# Minibinder variants against a bacterial pyridoxamine 5'-phosphate oxidase N-terminal domain-containing protein

The target was a pyridoxamine 5'-phosphate oxidase N-terminal domain-containing protein from bacteria.

Target sequence: MTKQLTEFTAQKTILLKTFKRDGTPIGTPINIAVEGDHAYIRTYDAAWKAKRMRNDPRVEIAPSTFRGVPTGEPVNARVRLLDGAEARHAATLLARKHRLLHGFLVPLFHRLKKYKTLHYEVRLDVP

Starting binder sequence: SEREAEALFEEVKGQTERLLDRAHAEGNPLATDILEQTLVVVWEINQNPDPELRIELLEEVARFLRLFE

Predicted starting complex, target first:
Amino acid sequence: MTKQLTEFTAQKTILLKTFKRDGTPIGTPINIAVEGDHAYIRTYDAAWKAKRMRNDPRVEIAPSTFRGVPTGEPVNARVRLLDGAEARHAATLLARKHRLLHGFLVPLFHRLKKYKTLHYEVRLDVP
Amino acid sequence: SEREAEALFEEVKGQTERLLDRAHAEGNPLATDILEQTLVVVWEINQNPDPELRIELLEEVARFLRLFE
């Protein structure tokens, strides 16, 4: 059965696996916003996962609890760093879907440390 | 230090998870939503390569969590 990103539309959190250069997977829970056949995620520029995605844009995603426990089958995907209008669109969708995170918690911490937020497009690897 | 940051991450993550379990069991949807998002923030903090910054931010989260005692 072929997975599609629409199956993640109801998921607030997914388990995102990024890969070290030696192939070691590192999993972290992350918010996702789905739009049709692609989705958007964000992290900040200093994050380890941002470095790993720069080195290798291949990722795995799985539906997940907020505790990072996968609740469904993982699928292969690819990420693409966004800029300009695409990044602003991604930011809008993520903020609407995750209002409390973006409205209260993330701005509080960003005010203290001035991190740059990166936005990525996620597309599933299709067979 | 890296060890201190890792220990604090596990402590704050555990505190958030326990409070989330309680909020869920008590049927408190607002607290549940806030704590779920807090857990995502805790994981994002843990992605920072600077252990002293991770400690600082995790201590801020711990202070925030006291609101949910």

All structures and outcomes described here came from computational predictions, and none from measurement.

## Design 1: E44->D

E44->D, in the binder's second helix, was predicted to be neutral. Aspartate kept the negative charge on a side chain one carbon shorter. Neither this variant nor the starting binder could be placed reliably on the target, leaving no contacts to compare. The starting sequence remained the working design.

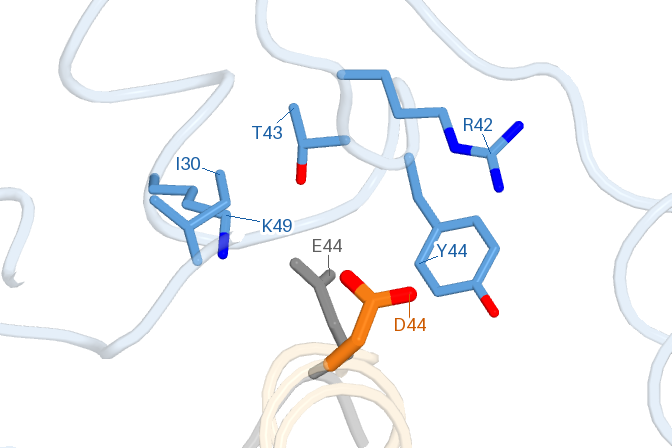
Binder mutation E44->D, with the old side chain in gray, the new one in orange, and target residues including R42, Y44 and K49 in blue. Dashes in these pictures mark polar contacts in a single prediction; the text goes by what most predictions agree on, which may be fewer bonds.

## Design 2: Q47->I + F64->M

Together, Q47->I in helix 2 and F64->M in helix 3 were computed to be unfavorable. A polar amide became a branched hydrocarbon, and an aromatic ring became a flexible thioether. With no dependable model of the complex, neither mutation could be singled out as the cause, and both were dropped.

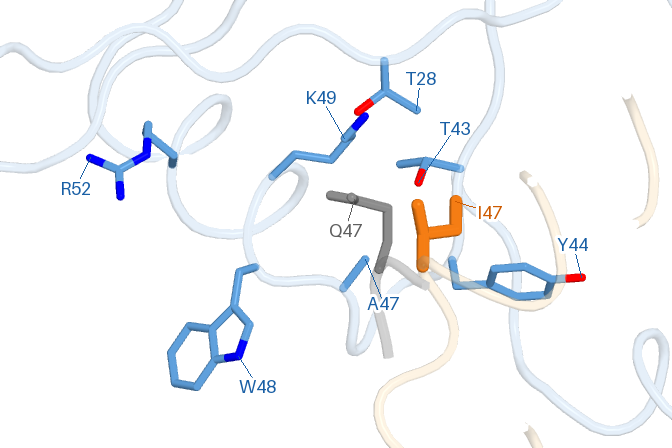
The binder's Q47->I mutation beside target residues T28, W48, K49 and R52.

## Design 3: W43->I

The prediction for W43->I, in helix 2, was neutral. The position stayed hydrophobic but lost its broad indole ring. Because the binding geometry remained uncertain, this said little about what tryptophan might contribute in a well-seated binder. The working design kept W43.

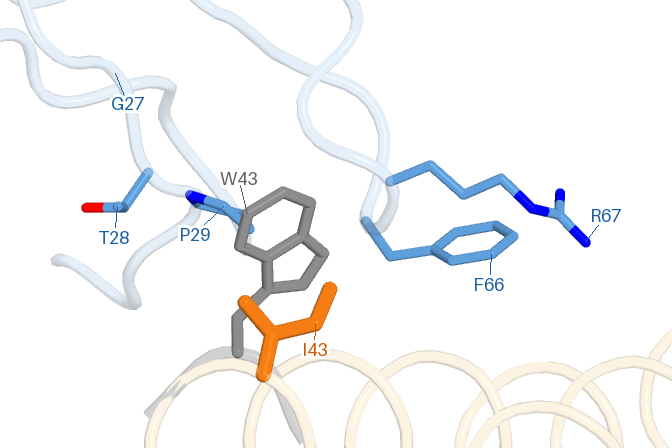
W43->I on the binder, shown with target residues T28, P29 and F66.

## Design 4: E44->L

E44->L was predicted to be deleterious and was set aside. Unlike aspartate, leucine removed the charge from this helix 2 position. The contrast suggested that an acidic group mattered here, although neither structure was certain enough to identify its partner.

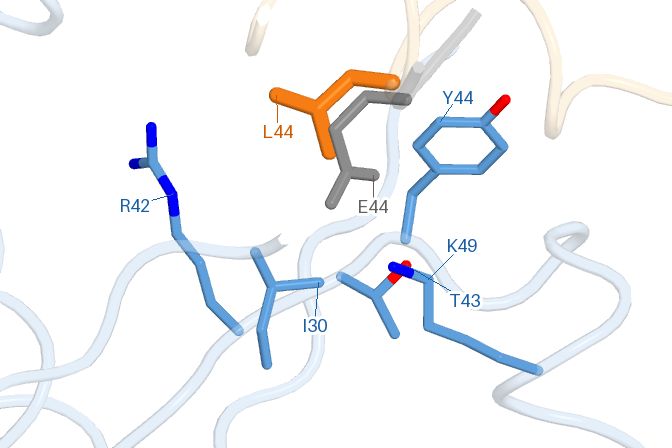
Binder position 44 with E44->L, near I30, R42 and Y44 of the target.

## Design 5: N48->V

N48->V made no appreciable computed difference. It put a small, branched hydrophobic residue in place of a polar one in the loop between the binder's second and third helices. The binder still had no well-defined position on the target, and valine was not adopted.

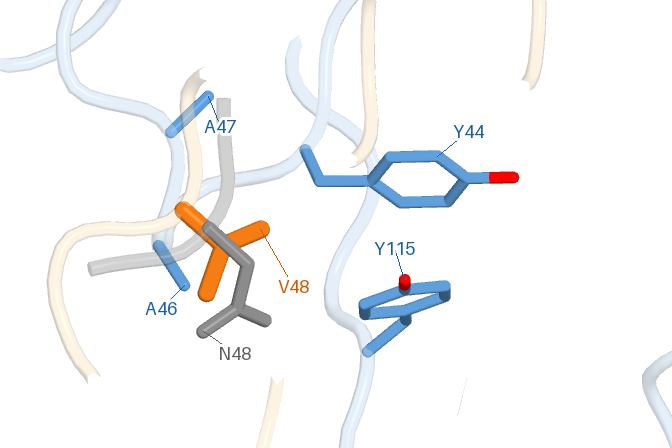
The binder mutation N48->V with target residues Y44, A46, A47 and Y115.

## Design 6: E17->Q

In helix 1, E17->Q was predicted to be neutral. Glutamine preserved the approximate shape of glutamate while removing its charge. The complex was too uncertain, before and after, to show whether that charge had a role, and the working design retained E17.

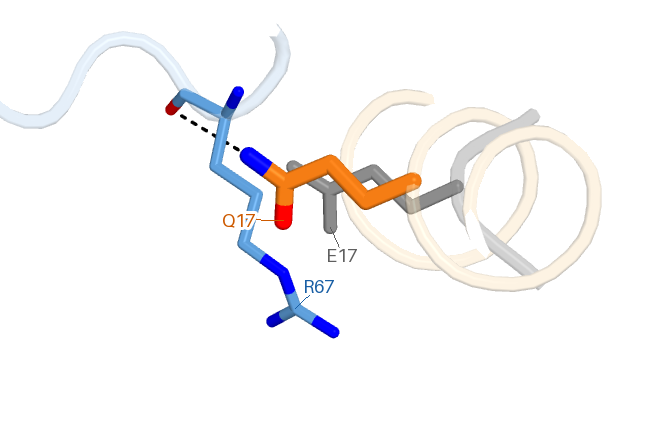
E17->Q on the binder, next to the target's R67.

## Design 7: D33->Q + P49->L

Combining D33->Q with P49->L gave a neutral prediction. The first removed a charge from helix 2, and the second freed the following loop from proline's backbone constraint. No trustworthy contacts were available, and the pairing could have concealed opposing effects. Neither mutation was carried forward.

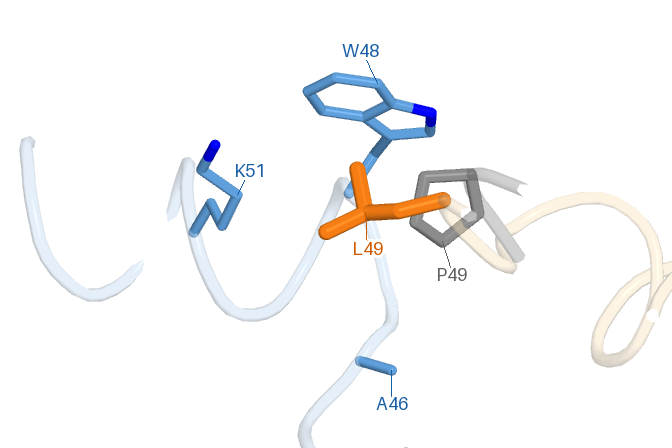
The binder's P49->L mutation alongside target residues A46, W48 and K51.

## Design 8: N48->L

N48->L was computed to be favorable, and this variant became the working design. The binder could now be placed with confidence, its loop leucine lightly brushing the target's Y44, W48 and L112.

Since valine had made no difference here, hydrophobicity alone seemed insufficient. Leucine's extra reach may have suited these aromatic and aliphatic neighbors, though such faint contacts explained the gain only in part.

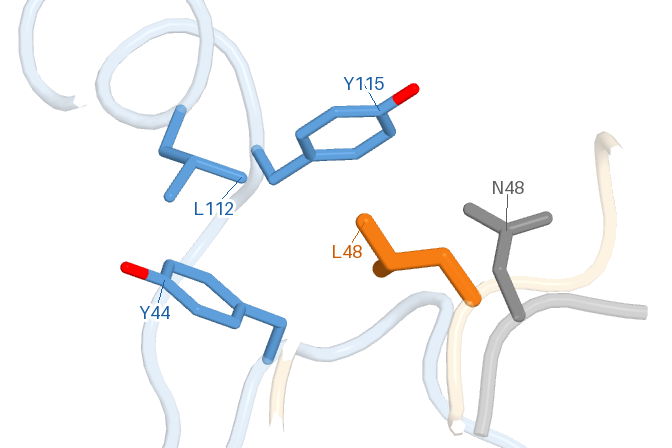
N48->L in the binder's loop, with target residues Y44, L112 and Y115.

## Design 9: Q37->Y

Q37->Y, in helix 2, was predicted to be deleterious. The glutamine had formed a hydrogen bond with target N31 and rested against target K97 and L101. With tyrosine, the binder's placement became uncertain again. The rigid ring may have been too bulky for the site or unable to reproduce the amide's hydrogen bond, and the working design kept Q37.

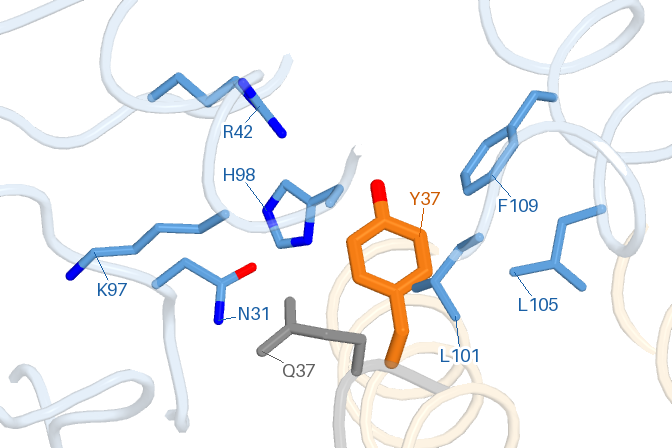
Binder mutation Q37->Y among target residues including N31, K97 and L101.

## Design 10: Q47->D

Q47->D was predicted to be strongly beneficial and joined the working design. At the end of helix 2, glutamine had lain against target T28, hydrogen-bonded to target R52 and shared a main-chain hydrogen bond with target W48.

Aspartate preserved that main-chain bond and nestled against the target's A47 and W48. It also hydrogen-bonded to the backbone of target K49 and formed salt bridges with K49 and R52. A short carboxylate can accept a hydrogen bond from a backbone amide while pairing with nearby positive charges, which probably accounted for the large gain.

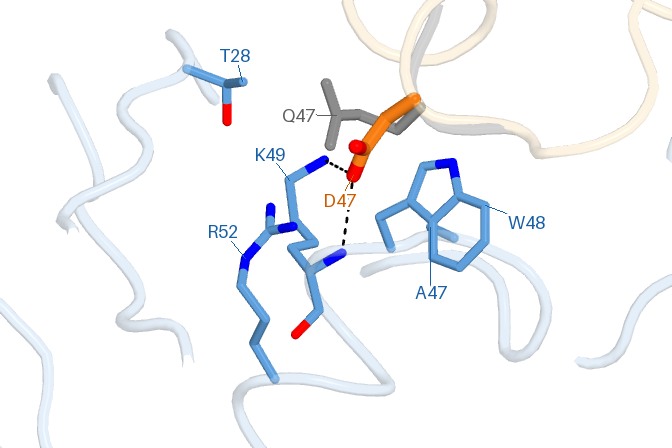
Q47->D on the binder, with the target's T28, A47, W48, K49 and R52.

## Design 11: V40->L

The helix 2 mutation V40->L was computed to be neutral. Valine had only grazed the target's T13, P29, I30 and N31, whereas leucine settled against target P29 and F66. Elsewhere, binder E17 gained a backbone-mediated hydrogen bond with target R67. These closer contacts brought no overall advantage, for reasons the structure did not reveal, so valine stayed.

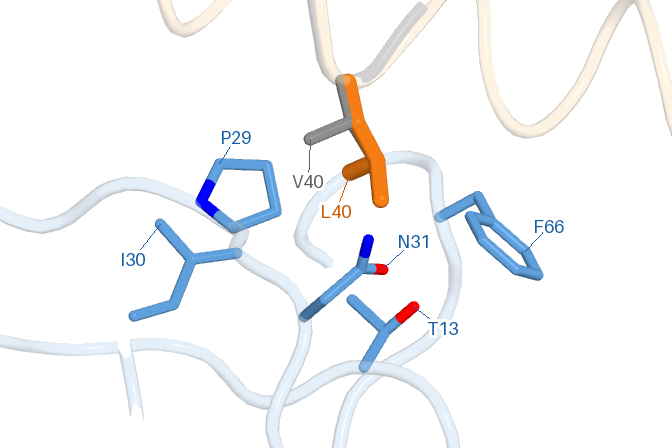
The binder's V40->L mutation near target residues T13, P29, N31 and F66.

## Design 12: L57->F

A neutral prediction followed L57->F in helix 3. Phenylalanine kept leucine's contacts with target L108, R111 and L112 and extended to target Y115. Binder V40 also came up against target N31, but binder L53 lost its own contact with Y115. The larger ring may simply have taken over a neighbor's role, and it was not retained.

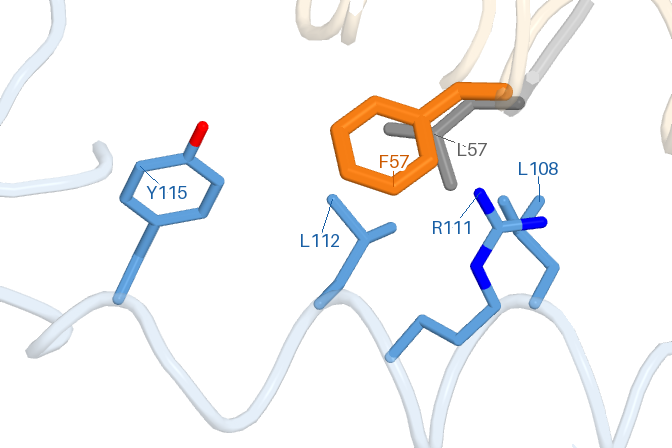
L57->F on the binder, facing target residues L108, R111, L112 and Y115.

## Design 13: D21->W + V61->M

The pair D21->W + V61->M was computed to be unfavorable and was discarded. In helix 1, binder D21 had formed a salt bridge with target R67, while tryptophan found no consistent partner. In helix 3, binder V61 had skimmed target L108, and methionine instead leaned on target F109.

Nearby packing shifted too. Binder E60 moved from target L108 to F109, binder F64 picked up target L108, and binder L57 lost its packing against target L108 and R111. The missing salt bridge, the rearranged helix 3 contacts or both could have been responsible.

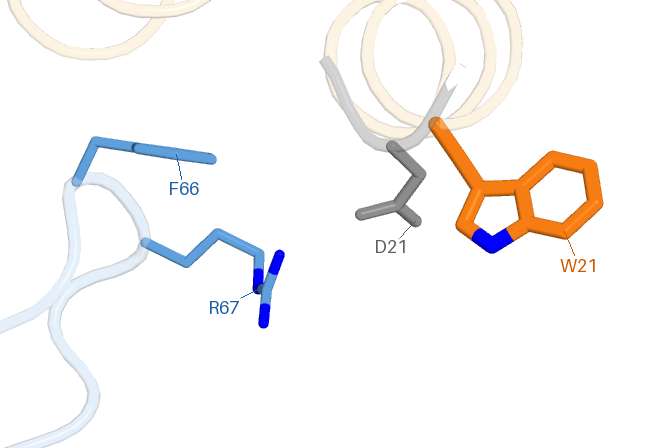
Binder mutation D21->W beside F66 and R67 of the target.

## Design 14: D47->I + L57->V

D47->I + L57->V was predicted to be strongly deleterious. Binder D47 had supplied hydrogen bonds and salt bridges around target W48, K49 and R52, and binder L57 had sat against target L108, R111 and L112. The double mutant had no reliable binding geometry. Loss of the carboxylate was a plausible cause, but the shorter side chain in helix 3 could also have contributed. The working design was unchanged.

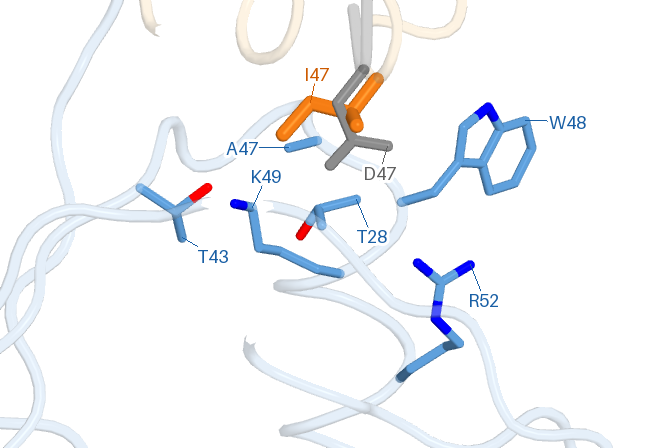
D47->I on the binder, with target residues including W48, K49 and R52.

## Design 15: E44->W

E44->W was computed to be highly unfavorable and was rejected. Glutamate had paired with target R42 in a salt bridge while touching target Y44. Tryptophan kept only the tyrosine contact, and binder L48 lost its packing against target Y115.

Aspartate had been tolerated here in the starting binder, whereas leucine had not. Taken together, the variants pointed to a need for negative charge near target R42, with tryptophan's bulk perhaps adding to the cost.

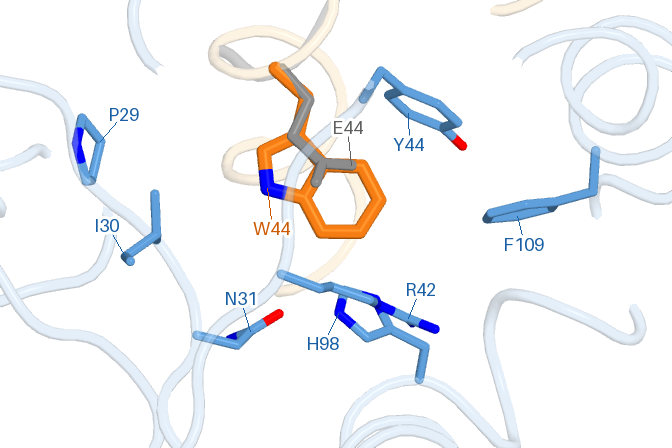
The binder's E44->W mutation among target residues including R42, Y44 and F109.

## Design 16: D47->L

On its own, D47->L was predicted to be severely deleterious. Leucine resembled aspartate in its branching but could neither pair with target K49 and R52 nor accept a side-chain hydrogen bond from the K49 backbone. The modelled complex lost its definition. This single mutation supported the inference that the site depended on polar chemistry more than on shape, and binder D47 was kept.

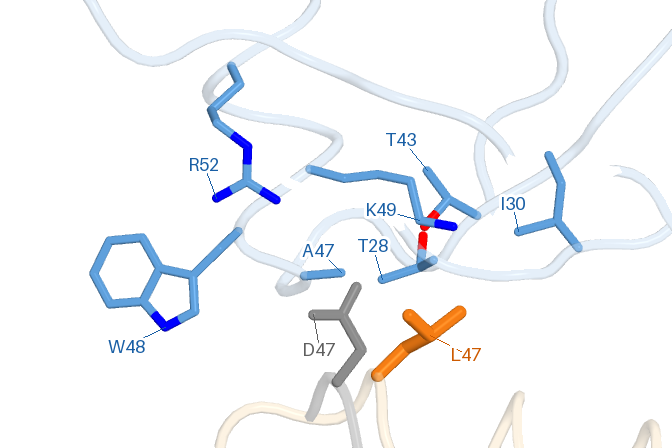
Binder mutation D47->L near the target's A47, W48, K49 and R52.

## Design 17: L20->A + L39->N

L20->A + L39->N was predicted to be beneficial, and both mutations entered the working design. In helix 1, binder L20 had made no lasting contact with the target, but alanine lay against target F66. In helix 2, asparagine maintained leucine's contact with F66 and added a hydrogen bond to its backbone. Binder E17 also gained contact with that phenylalanine.

The smaller residue may have made room for this target loop while the amide secured its main chain. Neither mutation was tested alone, so the credit belonged to the pair.

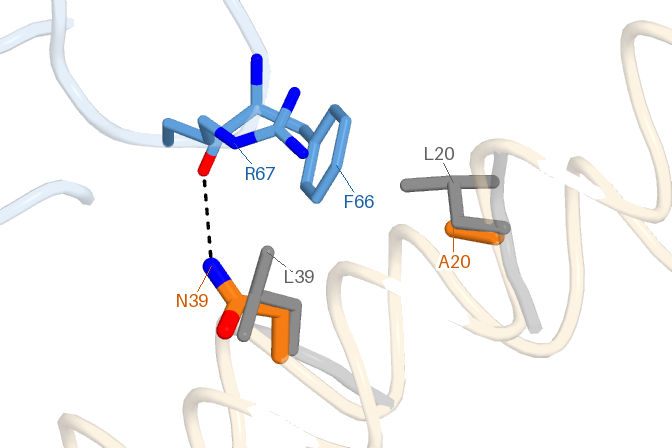
L20->A + L39->N on the binder, shown with target residues F66 and R67.

## Design 18: E56->Q

E56->Q, in helix 3, was computed to be neutral. Glutamate had rested along target R111 and formed a salt bridge with it, whereas glutamine made only glancing contact. That ion pair apparently contributed little, as can happen when water competes for the charged groups. The working design kept E56.

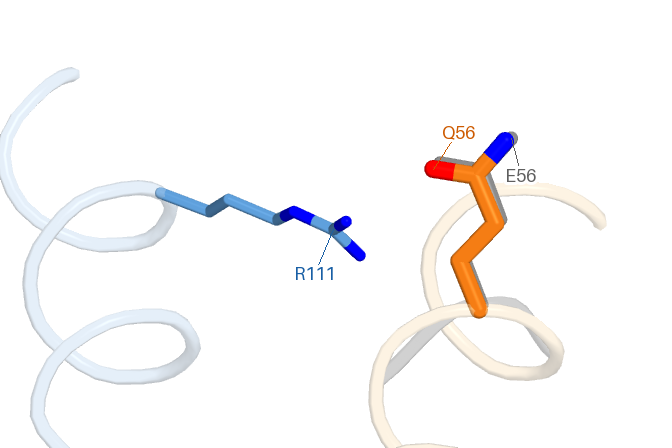
The binder's E56->Q mutation next to target R111.

## The final design

Design 17 was the best overall. It carried L20->A + L39->N + Q47->D + N48->L, had a confidently modelled interface, and was computed to be far more favorable than the starting binder.

Final binder sequence: SEREAEALFEEVKGQTERLADRAHAEGNPLATDILEQTNVVVWEINDLPDPELRIELLEEVARFLRLFE

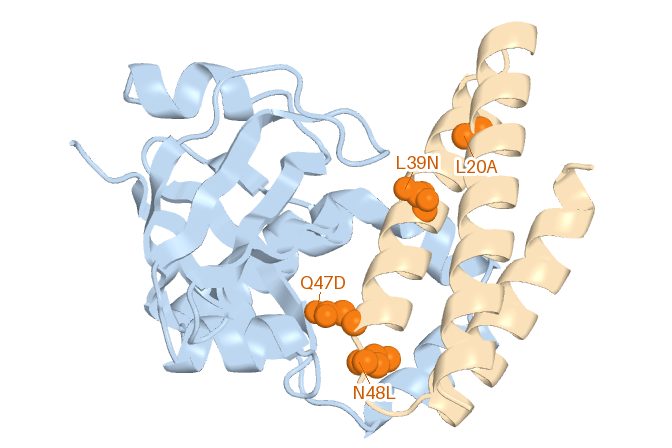
The whole final complex, with the target in pale blue, the binder in pale orange and the side chains that differ from the start as orange spheres.

## What this target wants from a binder

The predictions most clearly favored acidic residues near the end of binder helix 2. Aspartate at position 47 engaged the target's K49, R52 and nearby backbone, while glutamate at 44 paired with target R42. In the adjoining binder loop, position 48 favored leucine over valine or asparagine, and in the final model it lay against target Y44 and Y115.

Along helix 2, binder position 37 favored glutamine, hydrogen-bonded to target N31, over tyrosine. Around target F66, the preferred binder combination was a small alanine at 20 and a hydrogen-bonding asparagine at 39.

Hydrophobic contacts filled out the final model. Binder L30, I34 and F64 covered the patch formed by target L100, L101, F104 and L105, binder L57 met target L108 and L112, and binder W43 lay on target T28 and P29. Binder E17 and D21 also formed salt bridges with target R67, as did binder D33 with target K12. The individual importance of these contacts was not established.

Above all, the predictions argued against hydrophobic replacements at binder positions 44 and 47. They offered no reward for extra bulk at 40 or 57, and no clear penalty for removing the charge at 56. They favored side chains matched to their particular site in charge, reach and hydrogen bonding over those that merely added contact.